# Side-chain replacements in a minibinder against a RiboL-PSP-HEPN protein

The target is a RiboL-PSP-HEPN domain-containing protein from Alphaproteobacteria.

Target sequence: MPSAARLNFERHLLKDVDALIKAHREGLGRGRPPSVLTRSGTFLLCAAWELYCEEVLLESFSHILARCGAPTNLHLNVQKTLASAIKNEKSELAPLQLAGDGWKSYLNTLAETRVKQLNTPSVANITELFSRIVGVDVTPSLQPHEIRLKSFISKRGDIAHQGAQAGHVSITDLEADKLFICGLVVELDNFLIAPVQQISGHRPWNARR

Starting binder sequence: MSARPTNWYEQRRALPEIIRLLLKYLEQFTGEHLDQLDDLLDELMASNDLAEQARILAQIRAVIDEAARS

Modelled complex:
Amino acid sequence: MPSAARLNFERHLLKDVDALIKAHREGLGRGRPPSVLTRSGTFLLCAAWELYCEEVLLESFSHILARCGAPTNLHLNVQKTLASAIKNEKSELAPLQLAGDGWKSYLNTLAETRVKQLNTPSVANITELFSRIVGVDVTPSLQPHEIRLKSFISKRGDIAHQGAQAGHVSITDLEADKLFICGLVVELDNFLIAPVQQISGHRPWNARR
Amino acid sequence: MSARPTNWYEQRRALPEIIRLLLKYLEQFTGEHLDQLDDLLDELMASNDLAEQARILAQIRAVIDEAARS
């Protein structure tokens, strides 16, 4: 089975996008353009991509932490993230939070907090998040798609800047975006297996096309 | 004072439910309902704040619930 994050994306979120596409294609309009359907579909697809990235990151990190005996066994980037976070806490007693197994709880909370701060699921932001929190470089799976992903994400920004003109989202554009995002999820999900296994000593999930 | 940002996990799980309700009641929307939903979708797509997105989703839900009573 692939990651739980990918299963949630494919089984639940895409199903709703497909239902919106089907409703549009069946002409459920009532004399108005069905902009609600394509706009809702684009927003849902962007949110689904962001949610997948957040969930697969946390799933990857949870797998590593469950198989990690000491914080010094984590990737150096993760160790630096931990050290920086505890140093920036205001309490002089903050380092005591790391005692015993406390470093695992601290890192889990830190990872969840950093994922919640993801504003834009861009290549740069996702790559930085994986590098600093998990210690994995996802550049090879994401960078070839950077221009296309930026174009997809900008559809939110175009509407926000509009004040002057609402952005049109065609059904053909939504269908193309769906195929693109589905492919990107497959690539990232399969890419993560090897580096996560190398760090943890155990395969996190199975590859699937 | 604690502003309660909606948990990103909860906010994203509410979105599929709202989409399914939108589809269920699509044929019951008046032109006024569709105009309200278009405006709220513009606001939603412009927002990068999870708490603001949750408030806008609640407003979208309220429009759908009103249409469902018609």

All structures and outcomes below are computed predictions, plausible but not confirmed by measurement.

## Step 1: P16V

Valine replaces P16 in the binder's first helix, a proline that only grazes target L13 and D16. The result is a predicted gain, and this becomes the working design. V16 packs against target L13 and L44, while binder L15 lets go of L44 and binder N7 and W8 add contacts around target K116 to N119. Valine probably covers this nonpolar patch better, and it restores a backbone NH to the helix.

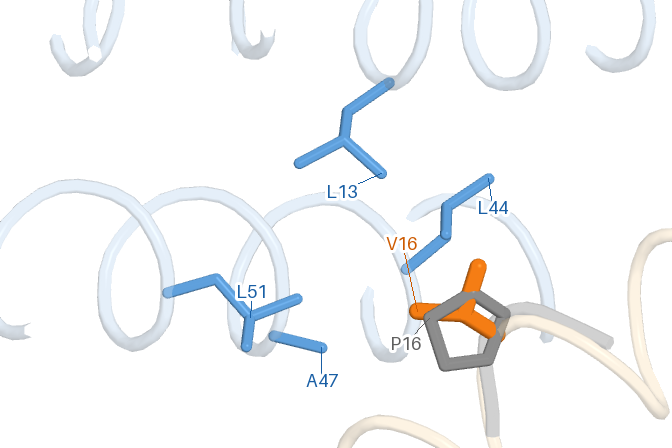
P16V near target L13 and L44, with the old binder laid onto the new pose, the old side chain gray, the new one orange and target residues blue. Here and below, any dashes link polar atoms that lie close in one sampled model; the discussion ignores those that don't recur across predictions.

## Step 2: R12E

Binder R12, in helix 1, forms salt bridges with target E50 and E54 and hydrogen-bonds to the L118 backbone. Reversing its charge is predicted to be very damaging, so R12 stays. E12 touches target F43 and A47 but lies close to E50, and the binder shifts. Repulsion between the carboxylates is the likely cause.

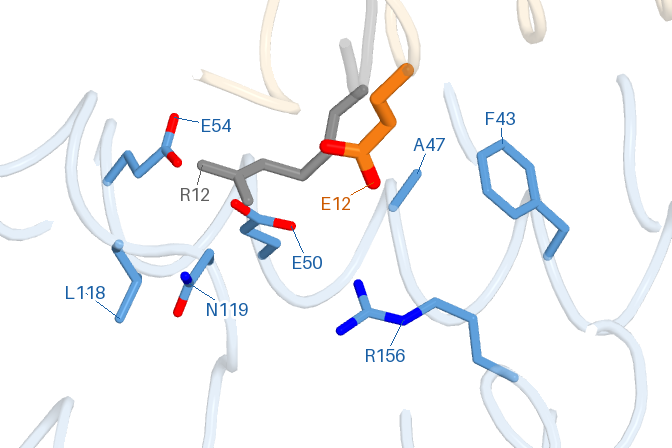
R12E among target F43, A47, E50, E54 and L118.

## Step 3: Y9R

Arginine replaces binder Y9, which lies early in helix 1 against target L51 and K116. This brings a predicted loss and is not kept. R9 gains a salt bridge to target E54 and still touches K116, but leaves L51, and binder R12 loses its bond to the target L118 backbone. The new charge pair apparently does not repay these losses.

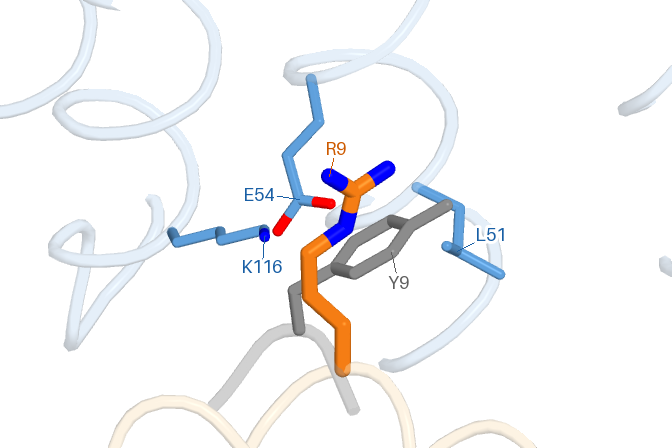
Y9R beside target L51, E54 and K116.

## Step 4: L23D

Binder L23, further along helix 1, rests on target D16, A19 and L20. Aspartate here gives a large predicted loss, and the working design is unchanged. The binder cannot be placed reliably, so there are no new contacts to read. Plausibly, the short acid gives up nonpolar packing and repels target D16.

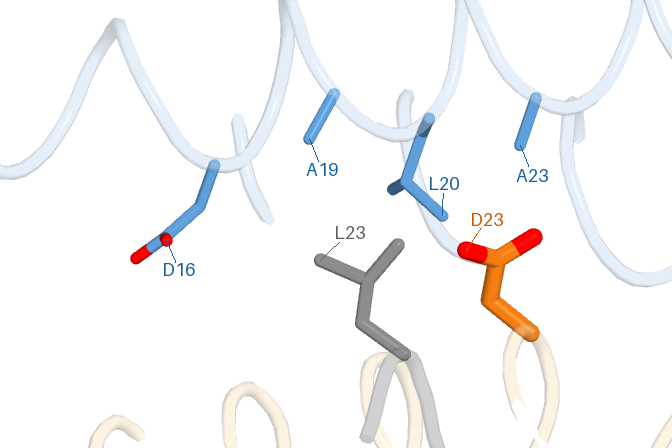
L23D with target D16, A19, L20 and A23.

## Step 5: R12K and N48R

Lysine replaces binder R12, the partner of target E50 and E54, and arginine replaces binder N48, a loop residue that skims target G157 and D158. The pair is predicted to be advantageous, and both carry forward. K12 keeps the salt bridges and the bond to target L118, adds packing on L51, and no longer sits near the like charge of target R156. R48 hydrogen-bonds to the target D158 backbone. Either change could account for the gain.

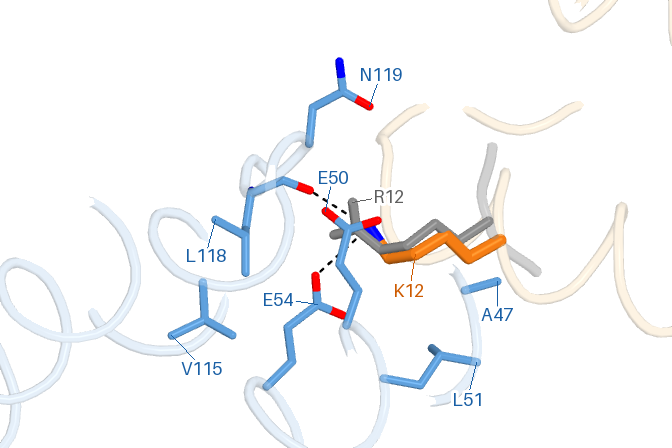
R12K among target A47, E50, L51, E54 and L118.

## Step 6: M45R

In the binder's second helix, M45 lies against target F43, R156 and A166. Replacing it with arginine yields a predicted gain, and R45 joins the working design. It leaves target F43, hydrogen-bonds to the K155 backbone and lies along R156, G157 and G167. This stretch of the target seems to suit a long side chain that can donate hydrogen bonds to backbone carbonyls.

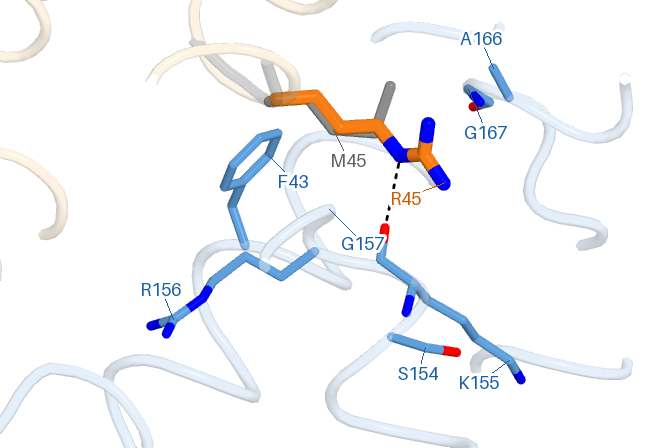
M45R near target F43, K155, R156, G157 and G167.

## Step 7: Y9R

Y9R is now made alongside K12, R45 and R48. Here binder Y9 touches target L51 and K116, hydrogen-bonds to E55, and pairs its backbone with that of K116. The predicted loss is large, and tyrosine remains. R9 merely brushes target L51, E54, E55 and L58, while binder W8 and K12 lose their bonds to the target backbone at K116 and L118. The ring may help seat this whole end of the helix.

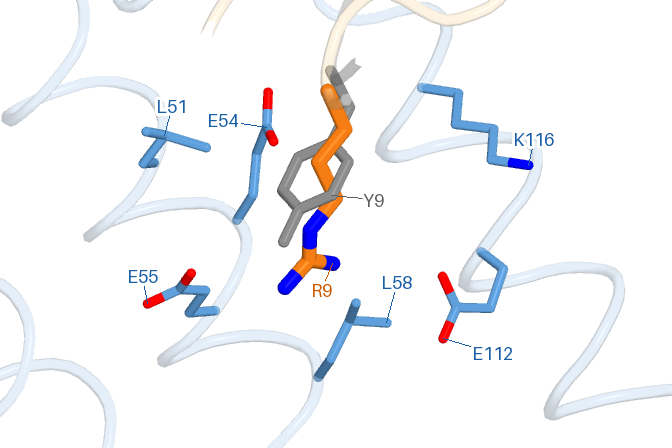
Y9R with target L51, E54, E55, L58 and K116.

## Step 8: N7L and L15I

Leucine replaces binder N7, a loop residue touching target K116, and isoleucine replaces L15, which meets target F43 from helix 1. Together they are predicted to be strongly damaging, and neither is kept. I15 still reaches F43, but L7 finds no lasting partner. Binder W8 and Y9 lose their backbone bonds to target K116, and Y9 leaves L51. Asparagine often caps the start of a helix and isoleucine branches close to the backbone, so either replacement could unsettle this segment.

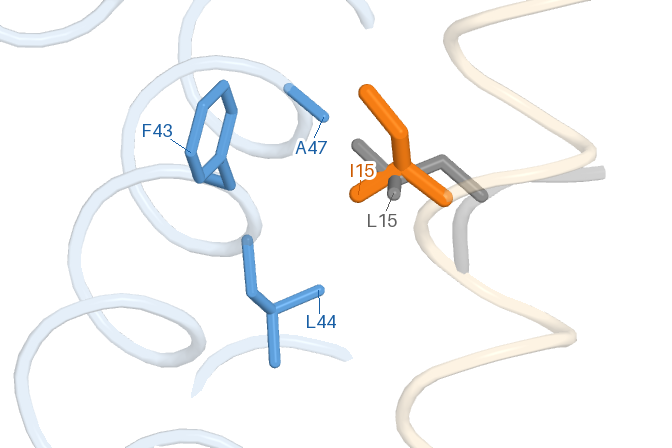
L15I beside target F43, L44 and A47.

## Step 9: R20K and R45K

Two binder arginines become lysine: R20 in helix 1, salt-bridged to target D16, and R45, bonded to the target K155 backbone. A large predicted loss follows, so both arginines stay. K20 touches D16 without the bridge, and K45 loses its former contacts and ends up near the positive target R39. Binder W8 and Y9 again lose their backbone bonds. Preserving charge is evidently not enough, though the loss cannot be assigned to one site.

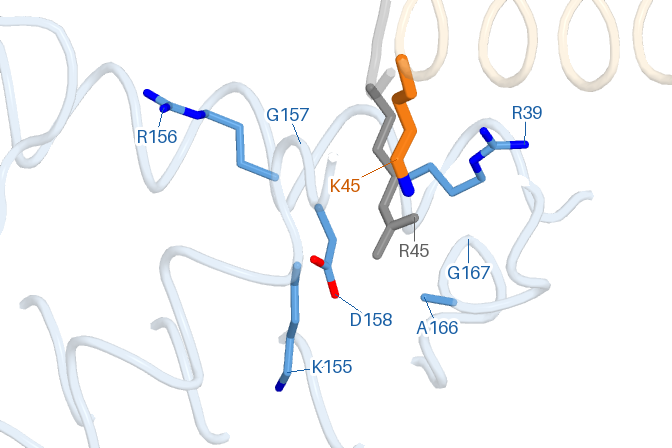
R45K with target R39, K155, R156 and G157.

## Step 10: A3P and K12R

Proline replaces binder A3, a loop residue without stable target contacts, and K12, paired with target E50 and E54, reverts to arginine. The combination is predicted to be very damaging and is dropped. P3 also lacks a steady partner. R12 keeps the salt bridges and reaches target F43, but loses L51 and the L118 bond. Binder W8 picks up target F43, E50 and R156 as it and Y9 lose their backbone pairing with K116. The bulkier arginine may rearrange this region, but proline could contribute too.

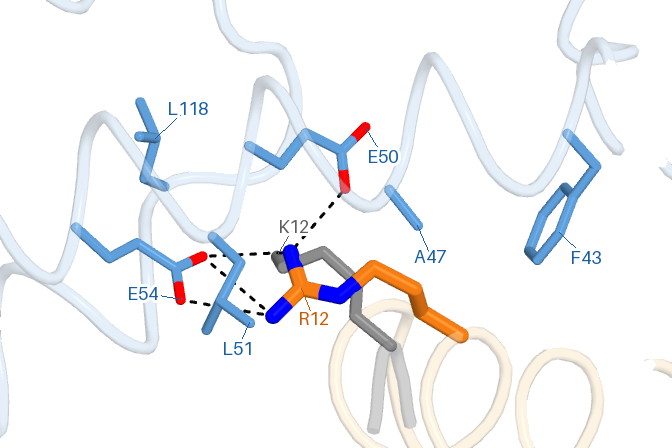
K12R among target F43, E50, L51, E54 and L118.

## Step 11: R20I

Isoleucine replaces binder R20, which packs against target D16 and pairs with its charge. The outcome is a large predicted loss, leaving the working design as it is. No dependable binding arrangement emerges. A nonpolar side chain presumably leaves D16 without a polar partner.

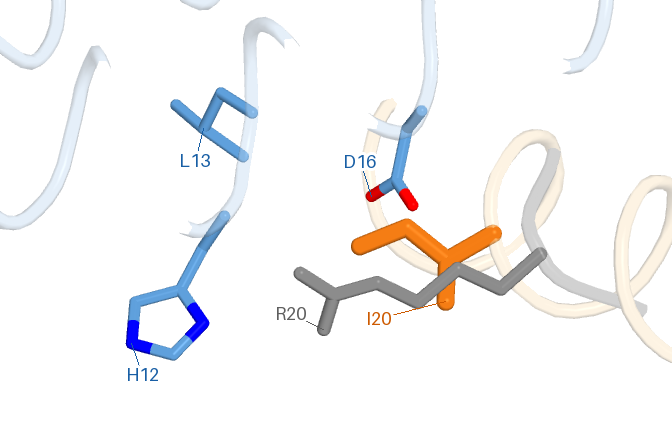
R20I near target H12, L13 and D16.

## Step 12: K12L and R48N

Leucine replaces binder K12 at target E50 and E54, while R48, bonded to the target D158 backbone, returns to asparagine. The pair is predicted to be tolerated, with no clear change, and is not adopted. L12 retains packing on target A47, E50 and L51 without lysine's polar bonds, and N48 hardly reaches D158. Binder L34 gains contact with target V36. This suggests that packing can suffice at position 12 and that the R48 bond is dispensable, although opposing effects could cancel.

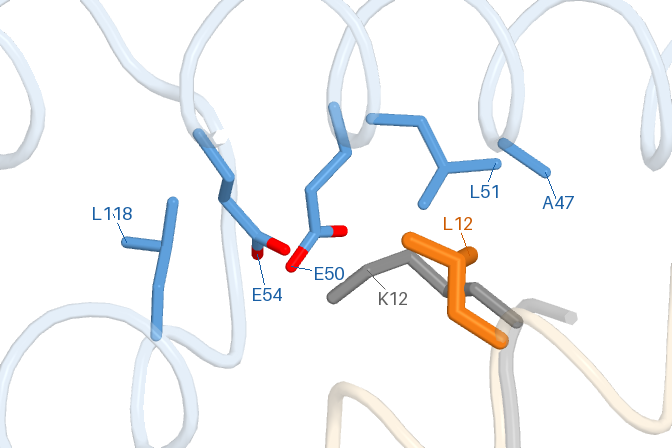
K12L among target A47, E50, L51 and E54.

## Step 13: L23E and L26T

Two leucines in the binder's first helix turn polar: L23, on target D16, A19 and L20, and L26, on target L28 and L37. This is predicted to be severely damaging, and both leucines remain. The modelled placement is too uncertain to show contacts. As with L23D, an acid near target D16 is a likely culprit, but the effect of T26 is not isolated.

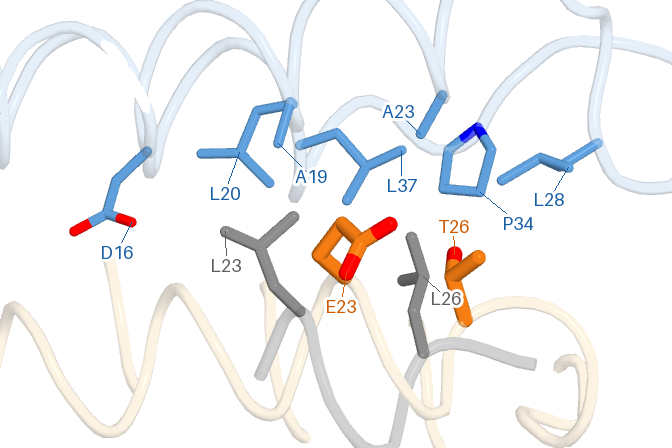
L23E and L26T with target D16, A19, L20, L28 and L37.

## Step 14: R20H and D38N

Histidine replaces binder R20 opposite target D16. Asparagine replaces D38 in helix 2, which hydrogen-bonds to target S35 and forms a salt bridge with R39. The result is a predicted gain, and both enter the working design. H20 hydrogen-bonds to D16, and N38 to S35 and R39. Well-placed hydrogen bonds seem able to stand in for these salt bridges, though the contacts do not show why the pair does better or which replacement is responsible.

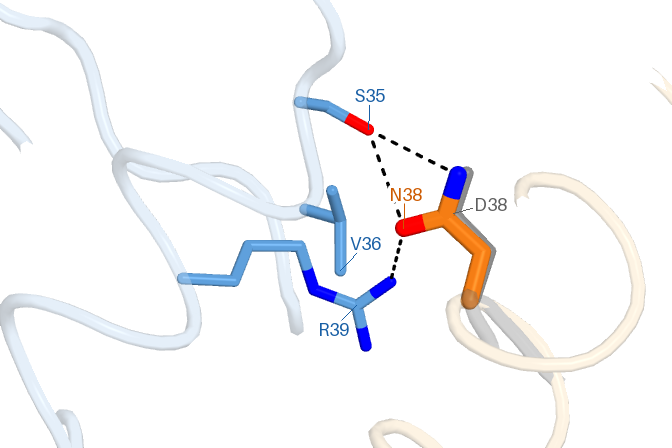
D38N beside target S35, V36 and R39.

## Step 15: Y9R

With H20 and N38 in place, arginine again replaces binder Y9, still resting on target L51 and K116. The predicted loss is large, and Y9 is retained. R9 bridges to target E50 and E54 and bonds to the backbones of V115, K116 and L118. However, the binder moves, and its N7 and W8 lose their hold on target K116 and Q117. Attractive local bonds probably come at the expense of the overall fit.

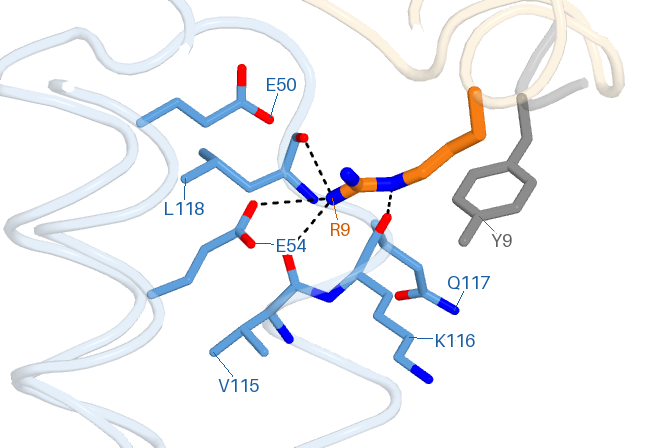
Y9R near target E50, E54, V115, K116 and L118, with the old binder laid onto the new pose.

## The final design

The best design is that of step 14, carrying R12K, P16V, R20H, D38N, M45R and N48R. It shows a large predicted gain over the start, and its interface is modelled with confidence.

Final binder sequence: MSARPTNWYEQKRALVEIIHLLLKYLEQFTGEHLDQLNDLLDELRASRDLAEQARILAQIRAVIDEAARS

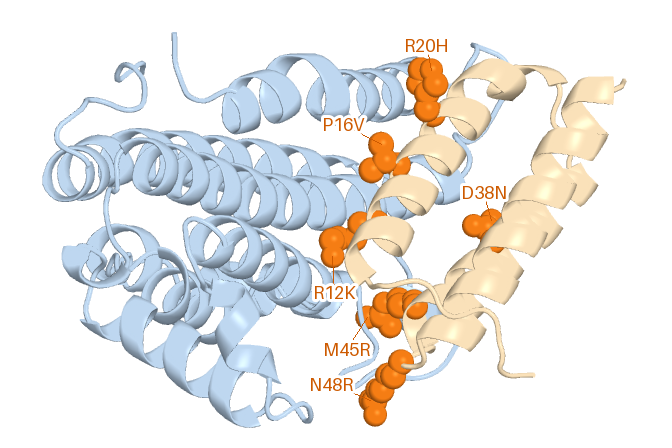
The whole final complex, with the target pale blue, the binder pale orange and side chains that differ from the start as orange spheres.

## What the predictions favor

Along helix 1, the predictions favor a nonpolar face: binder L15 on target F43, V16 on L13 and L44, L23 on A19 and L20, and L26 on L37. At the start of that helix, they favor tyrosine at binder position 9 against target L51, with the W8 and Y9 backbones bonded to target K116. Many of the large losses disturb this pairing.

Binder position 12 suits lysine, or apparently leucine, packed against target A47, E50 and L51. Position 20 calls for a polar partner for target D16, such as histidine or arginine. On helix 2, binder L41 and L44 cover target F43, N38 and D42 engage target R39, and arginine at 45 reaches the target backbone at K155 and A166. Binder R48 appears optional.

The predictions argue against acids at binder positions 12 and 23, isoleucine at 20 and arginine at 9. They also call for care in exchanging arginine and lysine, and for judging any new salt bridge by the contacts it displaces.